# Designing a minibinder for RimP, substitution by substitution

The exposed edge of a β-strand offers backbone hydrogen bonds, but water already satisfies them. A binder has to replace that water while accommodating the charged, polar and nonpolar side chains on either side. That is the problem posed by this site on the bacterial ribosome maturation factor RimP.

Target sequence: MLVTERTLAREIAPAVERSLPGVEVLAVEMLSPSRFCVYVDHPEGVDHALCARVTQLLDDYRASYTIDVSSPGVERPLRKPAHFRAAVGQEVQIRTATPLAGKKRFRGAVVAADERHLRLAAGDEAVDIPYEAIVRGNLIDEGQVQP

Starting minibinder, 64 residues: DREFVEIIRRRVRLRPGMELIIASQMPGGPMMDITAFLENGRLRAEVAVFDPNRTEYDFEPVPL

Here is the predicted structure of the unmutated complex.
Amino acid sequence: MLVTERTLAREIAPAVERSLPGVEVLAVEMLSPSRFCVYVDHPEGVDHALCARVTQLLDDYRASYTIDVSSPGVERPLRKPAHFRAAVGQEVQIRTATPLAGKKRFRGAVVAADERHLRLAAGDEAVDIPYEAIVRGNLIDEGQVQP
Amino acid sequence: DREFVEIIRRRVRLRPGMELIIASQMPGGPMMDITAFLENGRLRAEVAVFDPNRTEYDFEPVPL
Repeated sequence: MLVTERTLAREIAPAVERSLPGVEVLAVEMLSPSRFCVYVDHPEGVDHALCARVTQLLDDYRASYTIDVSSPGVERPLRKPAHFRAAVGQEVQIRTATPLAGKKRFRGAVVAADERHLRLAAGDEAVDIPYEAIVRGNLIDEGQVQP
Repeated sequence: DREFVEIIRRRVRLRPGMELIIASQMPGGPMMDITAFLENGRLRAEVAVFDPNRTEYDFEPVPL
């Protein structure tokens, strides 16, 4: 599942972004062994016409997969270092491929994001997570906790 | 003569005024355009189904 998801993202994102100026592929996620979702964004918003154009670009996959193309929800996918840098000060959920300090799931505010690592405030401790270890990341809609 | 198709199998969080836009295409099958939003605090979804191999449909579109 993880290898297929990363392979699809590596193939799909450049193809879509080259063909549709202004479109960003945020993530490709496997929903089942035969279905994946391409999360897209655009500065002017995402509508059904845009999603249809993206679907048309993925014709090579349509014989084998059910293909979803979706705008991001409030729990926006985070995959690239730039996504994590933009998320500084916001609460996120992170899943890693292998355990870090005995855990594969992390929830907390992004304190910092450099070129290689994301730093989370998870409870009373800060956790450094290499981007390469991240399988999936998402914003958490509940936002920052205010006193 | 109507068919339910599962597009997303998880909780979706939306803000008032936000629309979630989804297009789903099955192999050799119809395309579904889904718009999800909150109406009076309740999740609603508008669905249009298109068969790419047909120019006419044998169902009446539901106004959304």

All structures and outcomes here come from computation, not from experiment. Each design is compared with its parent, the best design up to that point, and every substitution is in the binder.

At the start, the binder's first strand pairs with the backbone of target I67, V69 and S71. Its second strand meets target H48, and the loop after its first helix lies along target G73, V74 and E75.

## 1. What happens with the charge reversals E6R/R15E?

This design is expected to be a far weaker binder and is dropped. Binder E6, in the first helix, has no stable contact with RimP, whereas loop residue R15 rests on target V74 and forms a salt bridge with target D141. A glutamate facing that aspartate would plausibly be repelled. However, the variant cannot be placed reliably on the target, and neither substitution is tested alone.

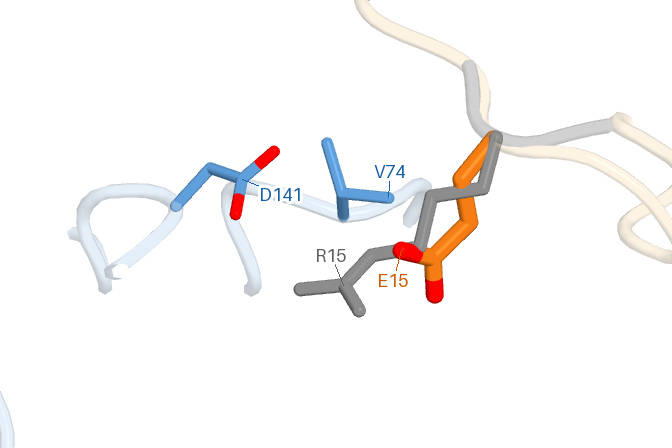
R15E beside target V74 and D141, with the old side chain in gray, the new one in orange and target residues in blue. Only one of the repeated predictions is pictured each time, with dashes for its possible hydrogen bonds; the text goes by what most predictions agree on, which may be fewer bonds.

## 2. How does R10M fare in the first helix?

Predicted binding is about the same, so the parent stays. Arginine's hydrogen bond to target Y39 gives way to methionine packing against the same residue. A tyrosine offers both a hydroxyl and a nonpolar ring, so one interaction may stand in for the other. Elsewhere, contacts form with target C51, S70 and V74, while binder I34 loses its backbone hydrogen bond to target H48.

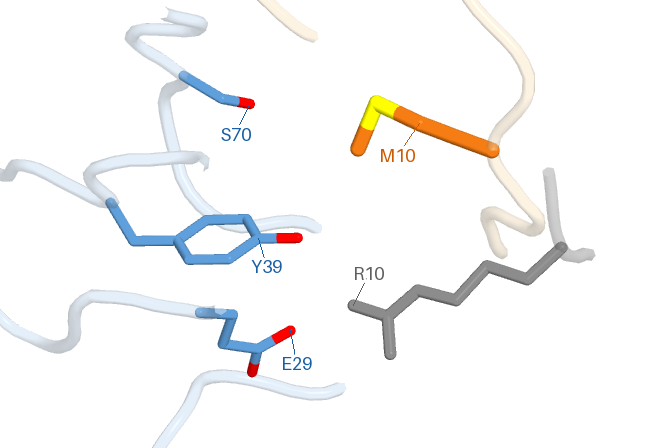
R10M with target E29, Y39 and S70.

## 3. What does I34Y do in the second strand?

It is predicted to improve binding greatly, and this design becomes the parent. The local contacts do not explain why, since isoleucine and tyrosine make the same backbone hydrogen bond to target H48. The differences lie elsewhere: binder D1 gains a salt bridge with target R35, and binder E3 lies against that arginine and hydrogen-bonds to target S32. Binder R13, meanwhile, loses its salt bridge with target E75.

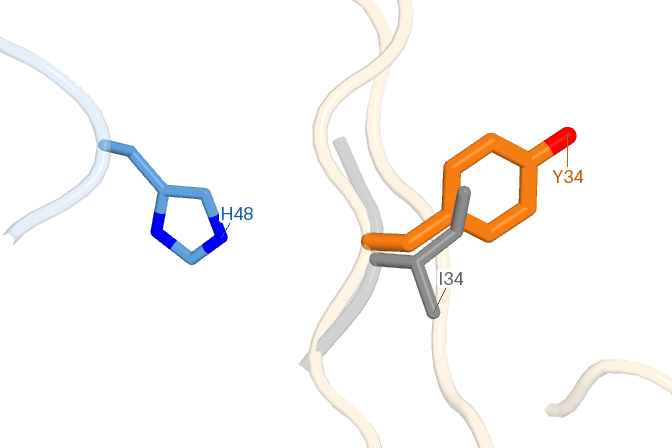
I34Y next to target H48.

## 4. What follows from F4L/L20Q?

The pair outperforms the parent in silico and is carried forward. In the first helix, F4 touches target R35 and D68, while the smaller leucine keeps only the arginine contact. In the first strand, L20 simply leans on target P72. Glutamine preserves that contact and adds hydrogen bonds to target S70 and the backbone of target S71. An amide seems well suited to this polar edge, although the gain cannot be assigned to either substitution alone.

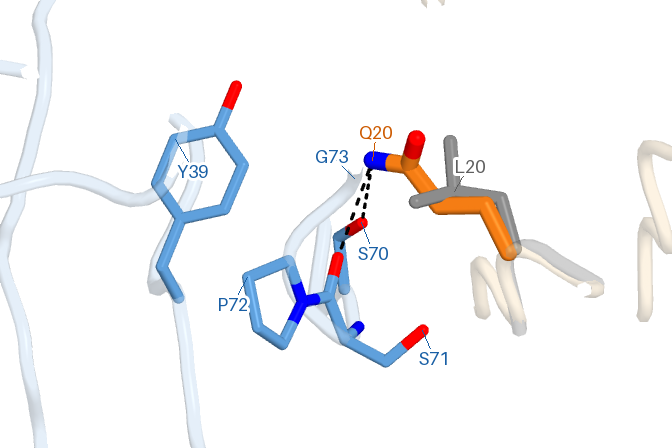
L20Q among target Y39, S70, S71, P72 and G73.

## 5. How does Q20K compare at the same position?

Lysine is expected to hurt, so Q20 remains. The hydrogen bonds to target S70 and S71 disappear, and the new side chain only grazes the surrounding surface. Glutamine's neutral amide can both donate and accept hydrogen bonds, whereas lysine is longer, charged and only a donor. This suggests that the position needs a particular hydrogen-bonding geometry, which polarity alone does not supply.

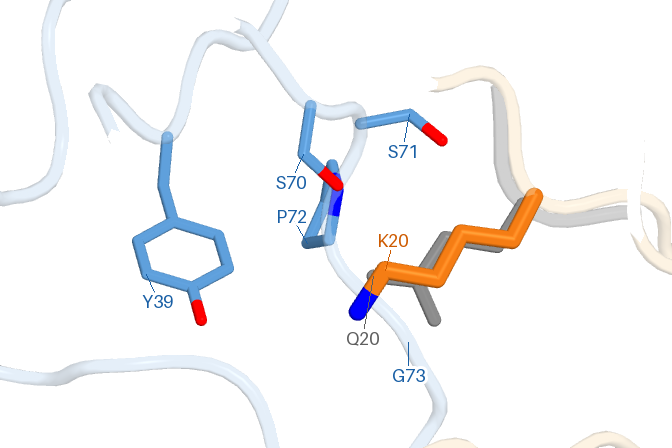
Q20K with target Y39 and the stretch from S70 to G73.

## 6. What is the effect of I7W/R11E on the helix face?

The design comes out about level with its parent and is not kept. Tryptophan sits against target L31, as isoleucine does. Binder R11 has a salt bridge with target E29 but also lies near the positive target R136, while its glutamate replacement makes no lasting contact. Giving up an attraction and a repulsion together may leave the balance little changed.

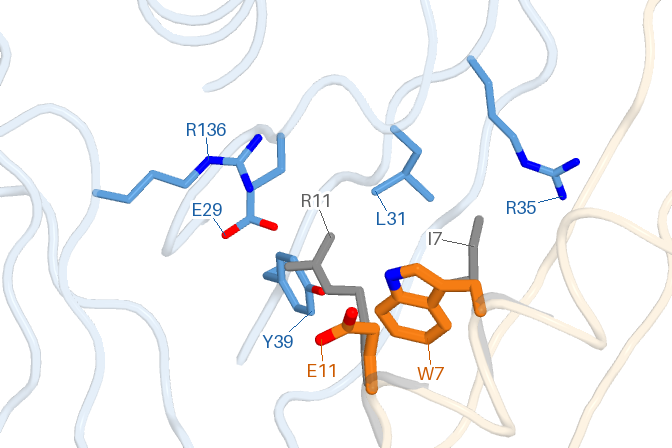
I7W and R11E with target E29, L31, R35, Y39 and R136.

## 7. Where does E19R/D33L lead?

This design is expected to be a stronger binder and takes over as parent. Loop position 19 only brushes target S71 with either side chain. In the second strand, both aspartate and leucine at position 33 lie against target H48, but leucine can cover the ring without the cost of stripping water from a charge. That is a plausible explanation, though the pair also makes the binder more positive, which may suit an acidic target.

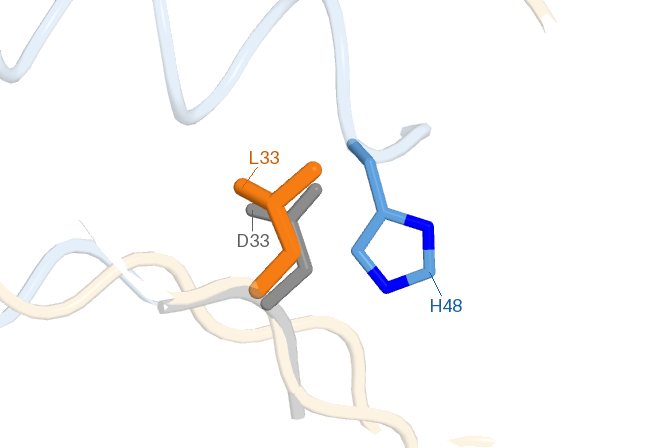
D33L beside target H48.

## 8. Does S24Q change matters in the first strand?

Little change in binding is predicted, and S24 is retained. Serine hydrogen-bonds to target R35 and D68, whereas the longer glutamine makes only glancing contact. Farther along, the backbones of binder P27 and G29 gain hydrogen bonds to target R62, and binder Q25 settles against target T55. These gains may offset the lost bonds and some loosening at the first helix.

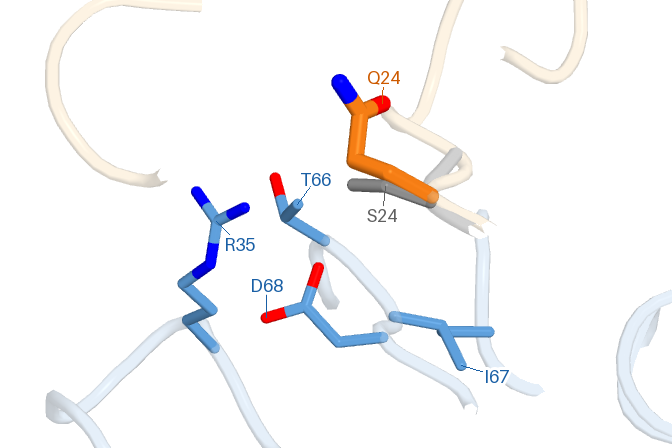
S24Q with target R35, T66, I67 and D68.

## 9. What comes of I21Y/G29S?

The pair is roughly neutral in silico, leaving the parent in place. Binder I21, in the first strand, fits against target V46, D47 and H48 and bonds through its backbone to target S71. Tyrosine keeps all of this except the valine contact, so there appears to be room for a ring without disturbing strand pairing. Loop position 29 scarcely reaches target R62 as either glycine or serine.

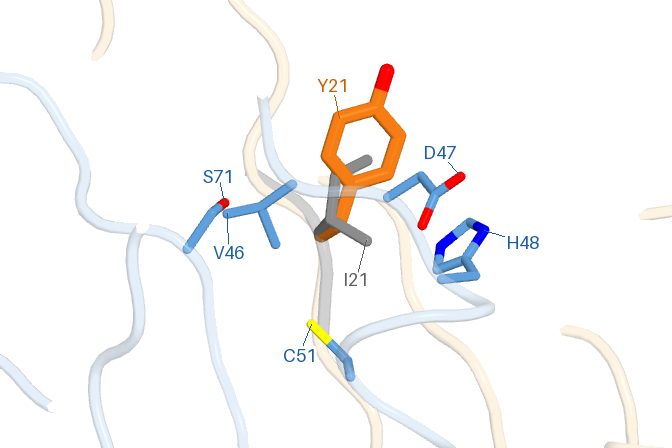
I21Y among target V46, D47, H48, C51 and S71.

## 10. What about P63E, near the C-terminus?

It is expected neither to help nor to hurt, and it is not adopted. This loop position has no persistent contact with RimP before or after the substitution, so the added charge probably stays in water.

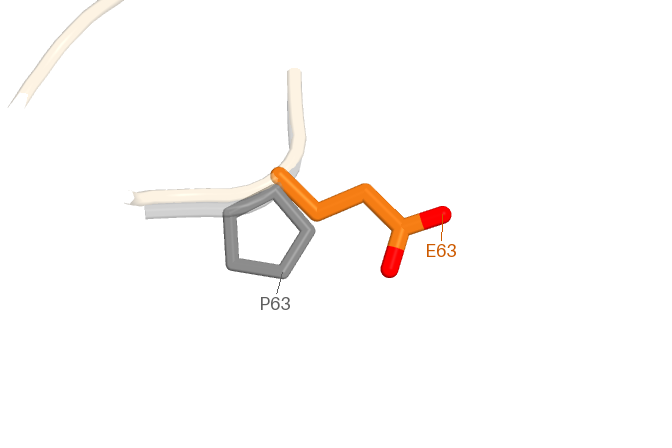
P63E, with no target residue close enough to be drawn.

## 11. How does the binder respond to R13K/Y34I?

Predicted binding holds about steady, and the parent is unchanged. In this parent, loop residue R13 again forms a salt bridge with target E75, along with a backbone hydrogen bond to target V74. Lysine preserves both, though it loses contact with target Q144. Isoleucine at strand position 34 keeps the backbone bond to target H48. Undoing I34Y costs little here, which suggests that its earlier benefit depends on the surrounding sequence.

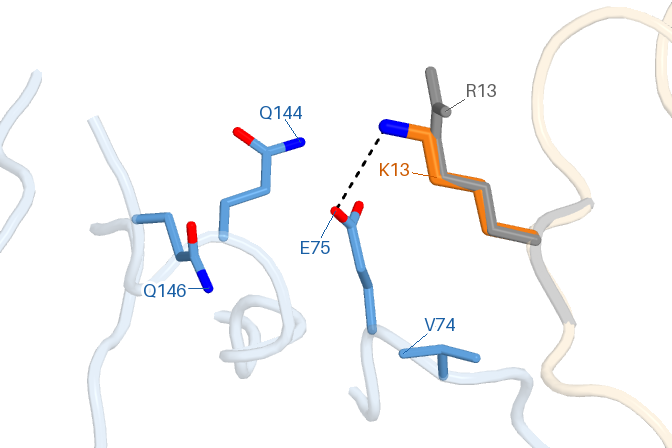
R13K with target V74, E75, Q144 and Q146.

## 12. And how does it respond to R13Y/Y34E?

This pair is predicted to impair binding severely and is discarded. Tyrosine at loop position 13 keeps the backbone bond to target V74 and lies against target E75, Q144 and Q146, but cannot form the salt bridge. Glutamate at position 34 still bonds through its backbone to target H48, while binder L4 and S24 lose their hold on target R35. Removing a positive charge and adding a negative one may be unfavorable against this acidic protein, but the share of each is unknown.

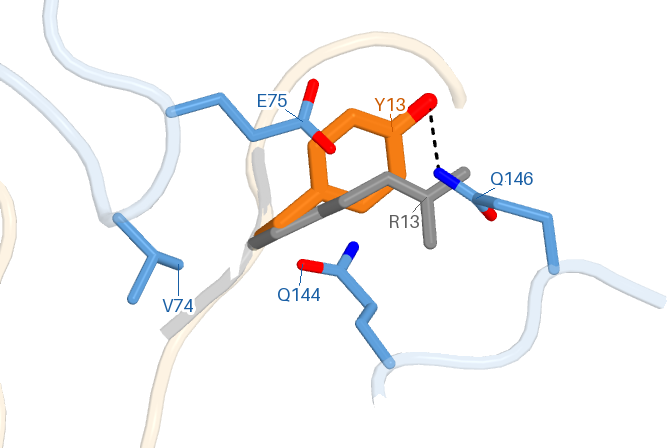
R13Y beside target V74, E75, Q144 and Q146.

## 13. What do the loop substitutions R13P/F59W bring?

The design underperforms its parent in silico and is set aside. Proline still touches target V74, E75 and Q144, but both the salt bridge and the backbone hydrogen bond are gone, consistent with its lack of a charge and an amide hydrogen. Tryptophan at position 59 meets target H48 just as phenylalanine does. The contacts point toward proline as the cause, without isolating it.

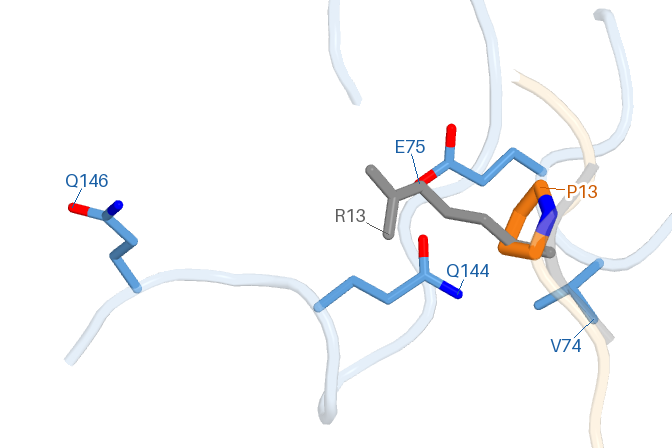
R13P alongside target V74, E75, Q144 and Q146.

## 14. Does L4M/L38Y shift the balance?

No clear change in binding is expected, so neither substitution is kept. At helix position 4, methionine trades leucine's contact with target R35 for one with target D68, and neighboring binder E3 loses its hydrogen bond to target S32. In the second strand, tyrosine at position 38 reaches target V145, which leucine hardly meets. That valine lies in the target's terminal loop, where extra packing may be worth little.

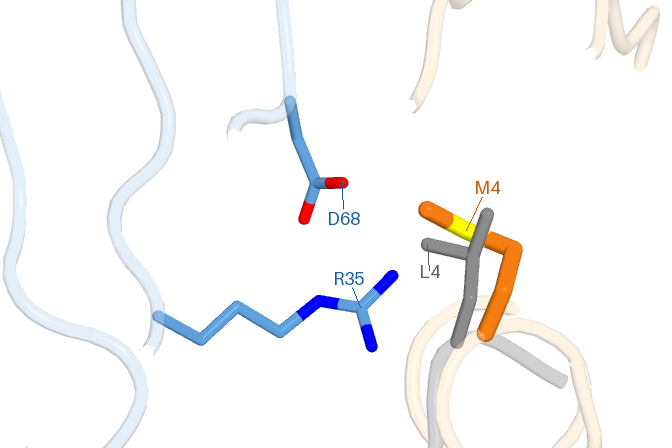
L4M with target R35 and D68.

## 15. What happens to the strands with I22G/Y34F?

The result is expected to be a much weaker binder and goes no further. No dependable binding arrangement emerges, so new contacts cannot be read. In the parent, I22 only skims target H48, V69 and S70, but it sits between binder I21 and A23, which both pair with the target backbone. Glycine is flexible and a poor strand former, so it may destabilize this segment. Losing the hydroxyl of binder Y34 looks milder, though it could also contribute.

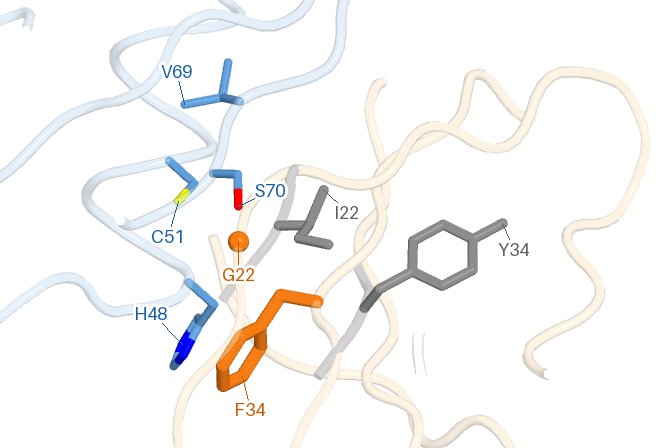
Y34F and I22G with target H48, C51, V69 and S70.

## 16. How does I21V/P27Y turn out?

It performs much like the parent in silico and is not carried forward. Valine, β-branched like isoleucine, maintains the first strand's packing against target V46, D47 and H48 and its pairing with target S71. In the following loop, tyrosine at position 27 keeps proline's contact with target R62 but exchanges target Y65 and T66 for A63. Both positions seem to allow some variation in shape.

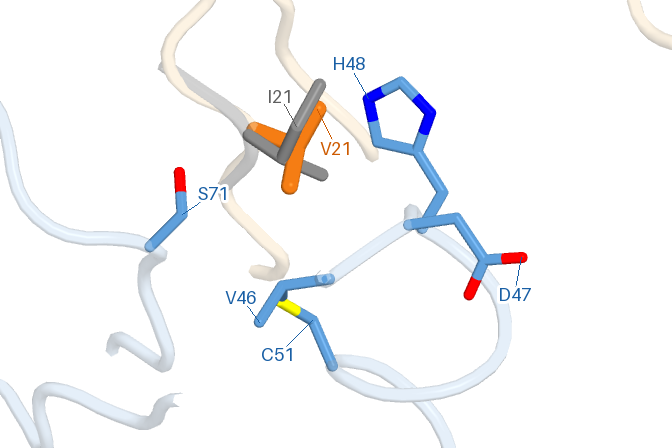
I21V among target V46, D47, H48, C51 and S71.

## 17. What is the outcome of L4H/T35G?

Together these substitutions are expected to hurt, and the parent stands. Histidine at helix position 4 stays against target R35 and adds a hydrogen bond to it, but binder D1 loses its salt bridge to that arginine and binder E3 its bond to target S32. In the second strand, glycine removes the hydrogen bond from T35 to target H48 and may also loosen the backbone. Either set of losses could account for the decline.

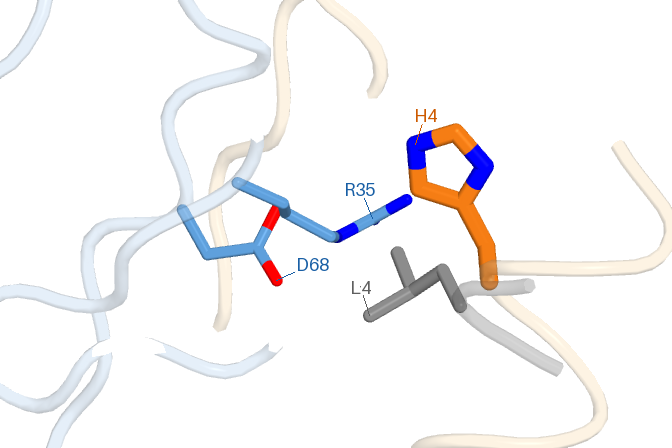
L4H beside target R35 and D68.

## 18. What difference does I7L/G41D make?

Predicted binding is essentially unchanged, so the parent is kept. Leucine at helix position 7 covers target L31 as isoleucine and tryptophan do, suggesting that several nonpolar shapes serve there. Binder G41, in a loop, lightly touches the target's tail from V145 to P147, and aspartate makes no sustained contact. There is probably little to lose at that spot.

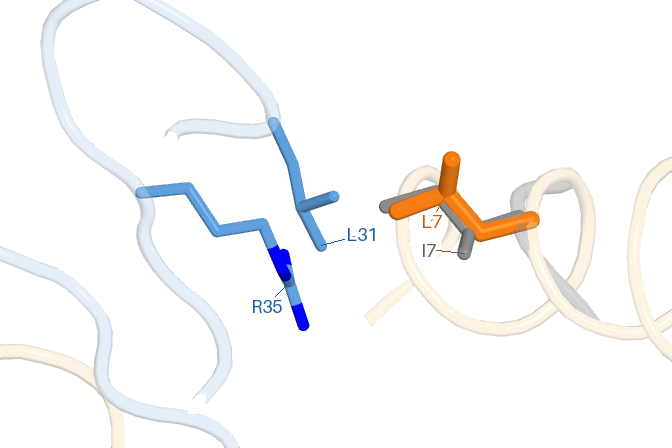
I7L with target L31 and R35.

## 19. What does Q25H/F50Y do?

The design roughly matches its parent in silico and does not replace it. Histidine in the first strand preserves backbone pairing with target I67, adds packing against target T55 and hydrogen-bonds to target R62. Tyrosine at loop position 50 stays on target A52 and gains a hydrogen bond to target Q56. Such bonds may do little more than replace those made with water.

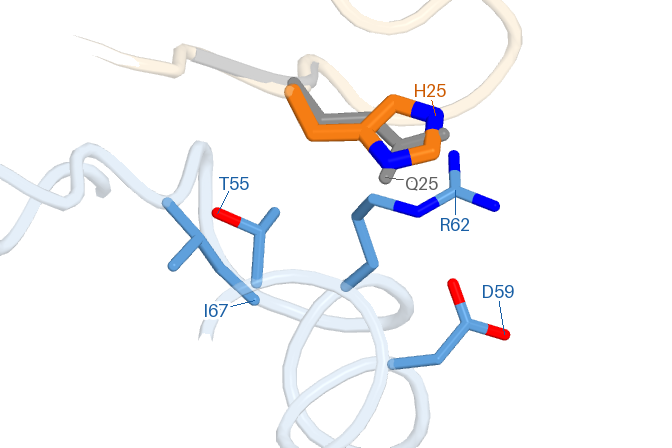
Q25H with target T55, D59, R62 and I67.

## Which design comes out best?

Design 7 is the best overall. It carries F4L/E19R/L20Q/D33L/I34Y and is expected to be a far stronger binder than the starting design, with a confidently modelled interface.

Its sequence: DRELVEIIRRRVRLRPGMRQIIASQMPGGPMMLYTAFLENGRLRAEVAVFDPNRTEYDFEPVPL

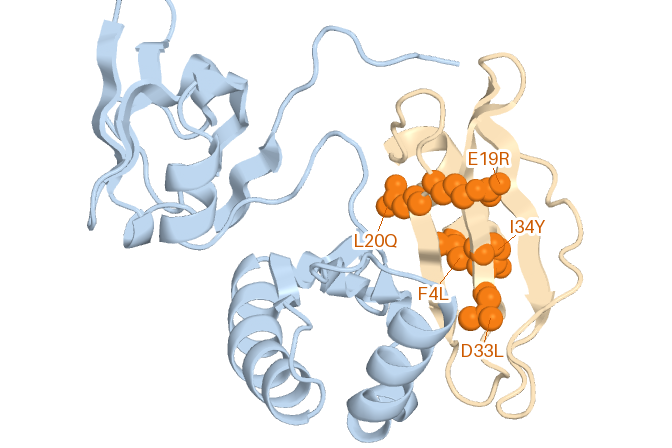
The whole final complex, with the target in pale blue, the binder in pale orange and the side chains that differ from the start as orange spheres.

## What does RimP want from a binder?

The predictions favor an intact first strand, with binder I21, A23 and Q25 paired to target S71, V69 and I67. Side chains can vary at binder positions 21, 24 and 25. Position 20 is more selective, favoring a glutamine that hydrogen-bonds to target S70 and S71.

Around target H48, the favored arrangement combines nonpolar packing from binder L33 and F59 with hydrogen bonds from binder T35 and the backbone of Y34. Tyrosine brings a large predicted gain at position 34 in one setting, although isoleucine serves in another.

The predictions also favor complementary charges on the flanks: arginine or lysine at binder position 13 for target E75, binder R15 for target D141, and the acidic binder D1 and E3 for target R35. A nonpolar residue at binder position 7 suits target L31.

They disfavor lysine at binder position 20, as well as designs that put glycine in the interface strands, remove the positive charge at 13 or 15, or place glutamate at 34. Apart from Q20K, these warnings rest on paired substitutions, so the blame is inferred. Extra contacts at the rim bring little predicted benefit.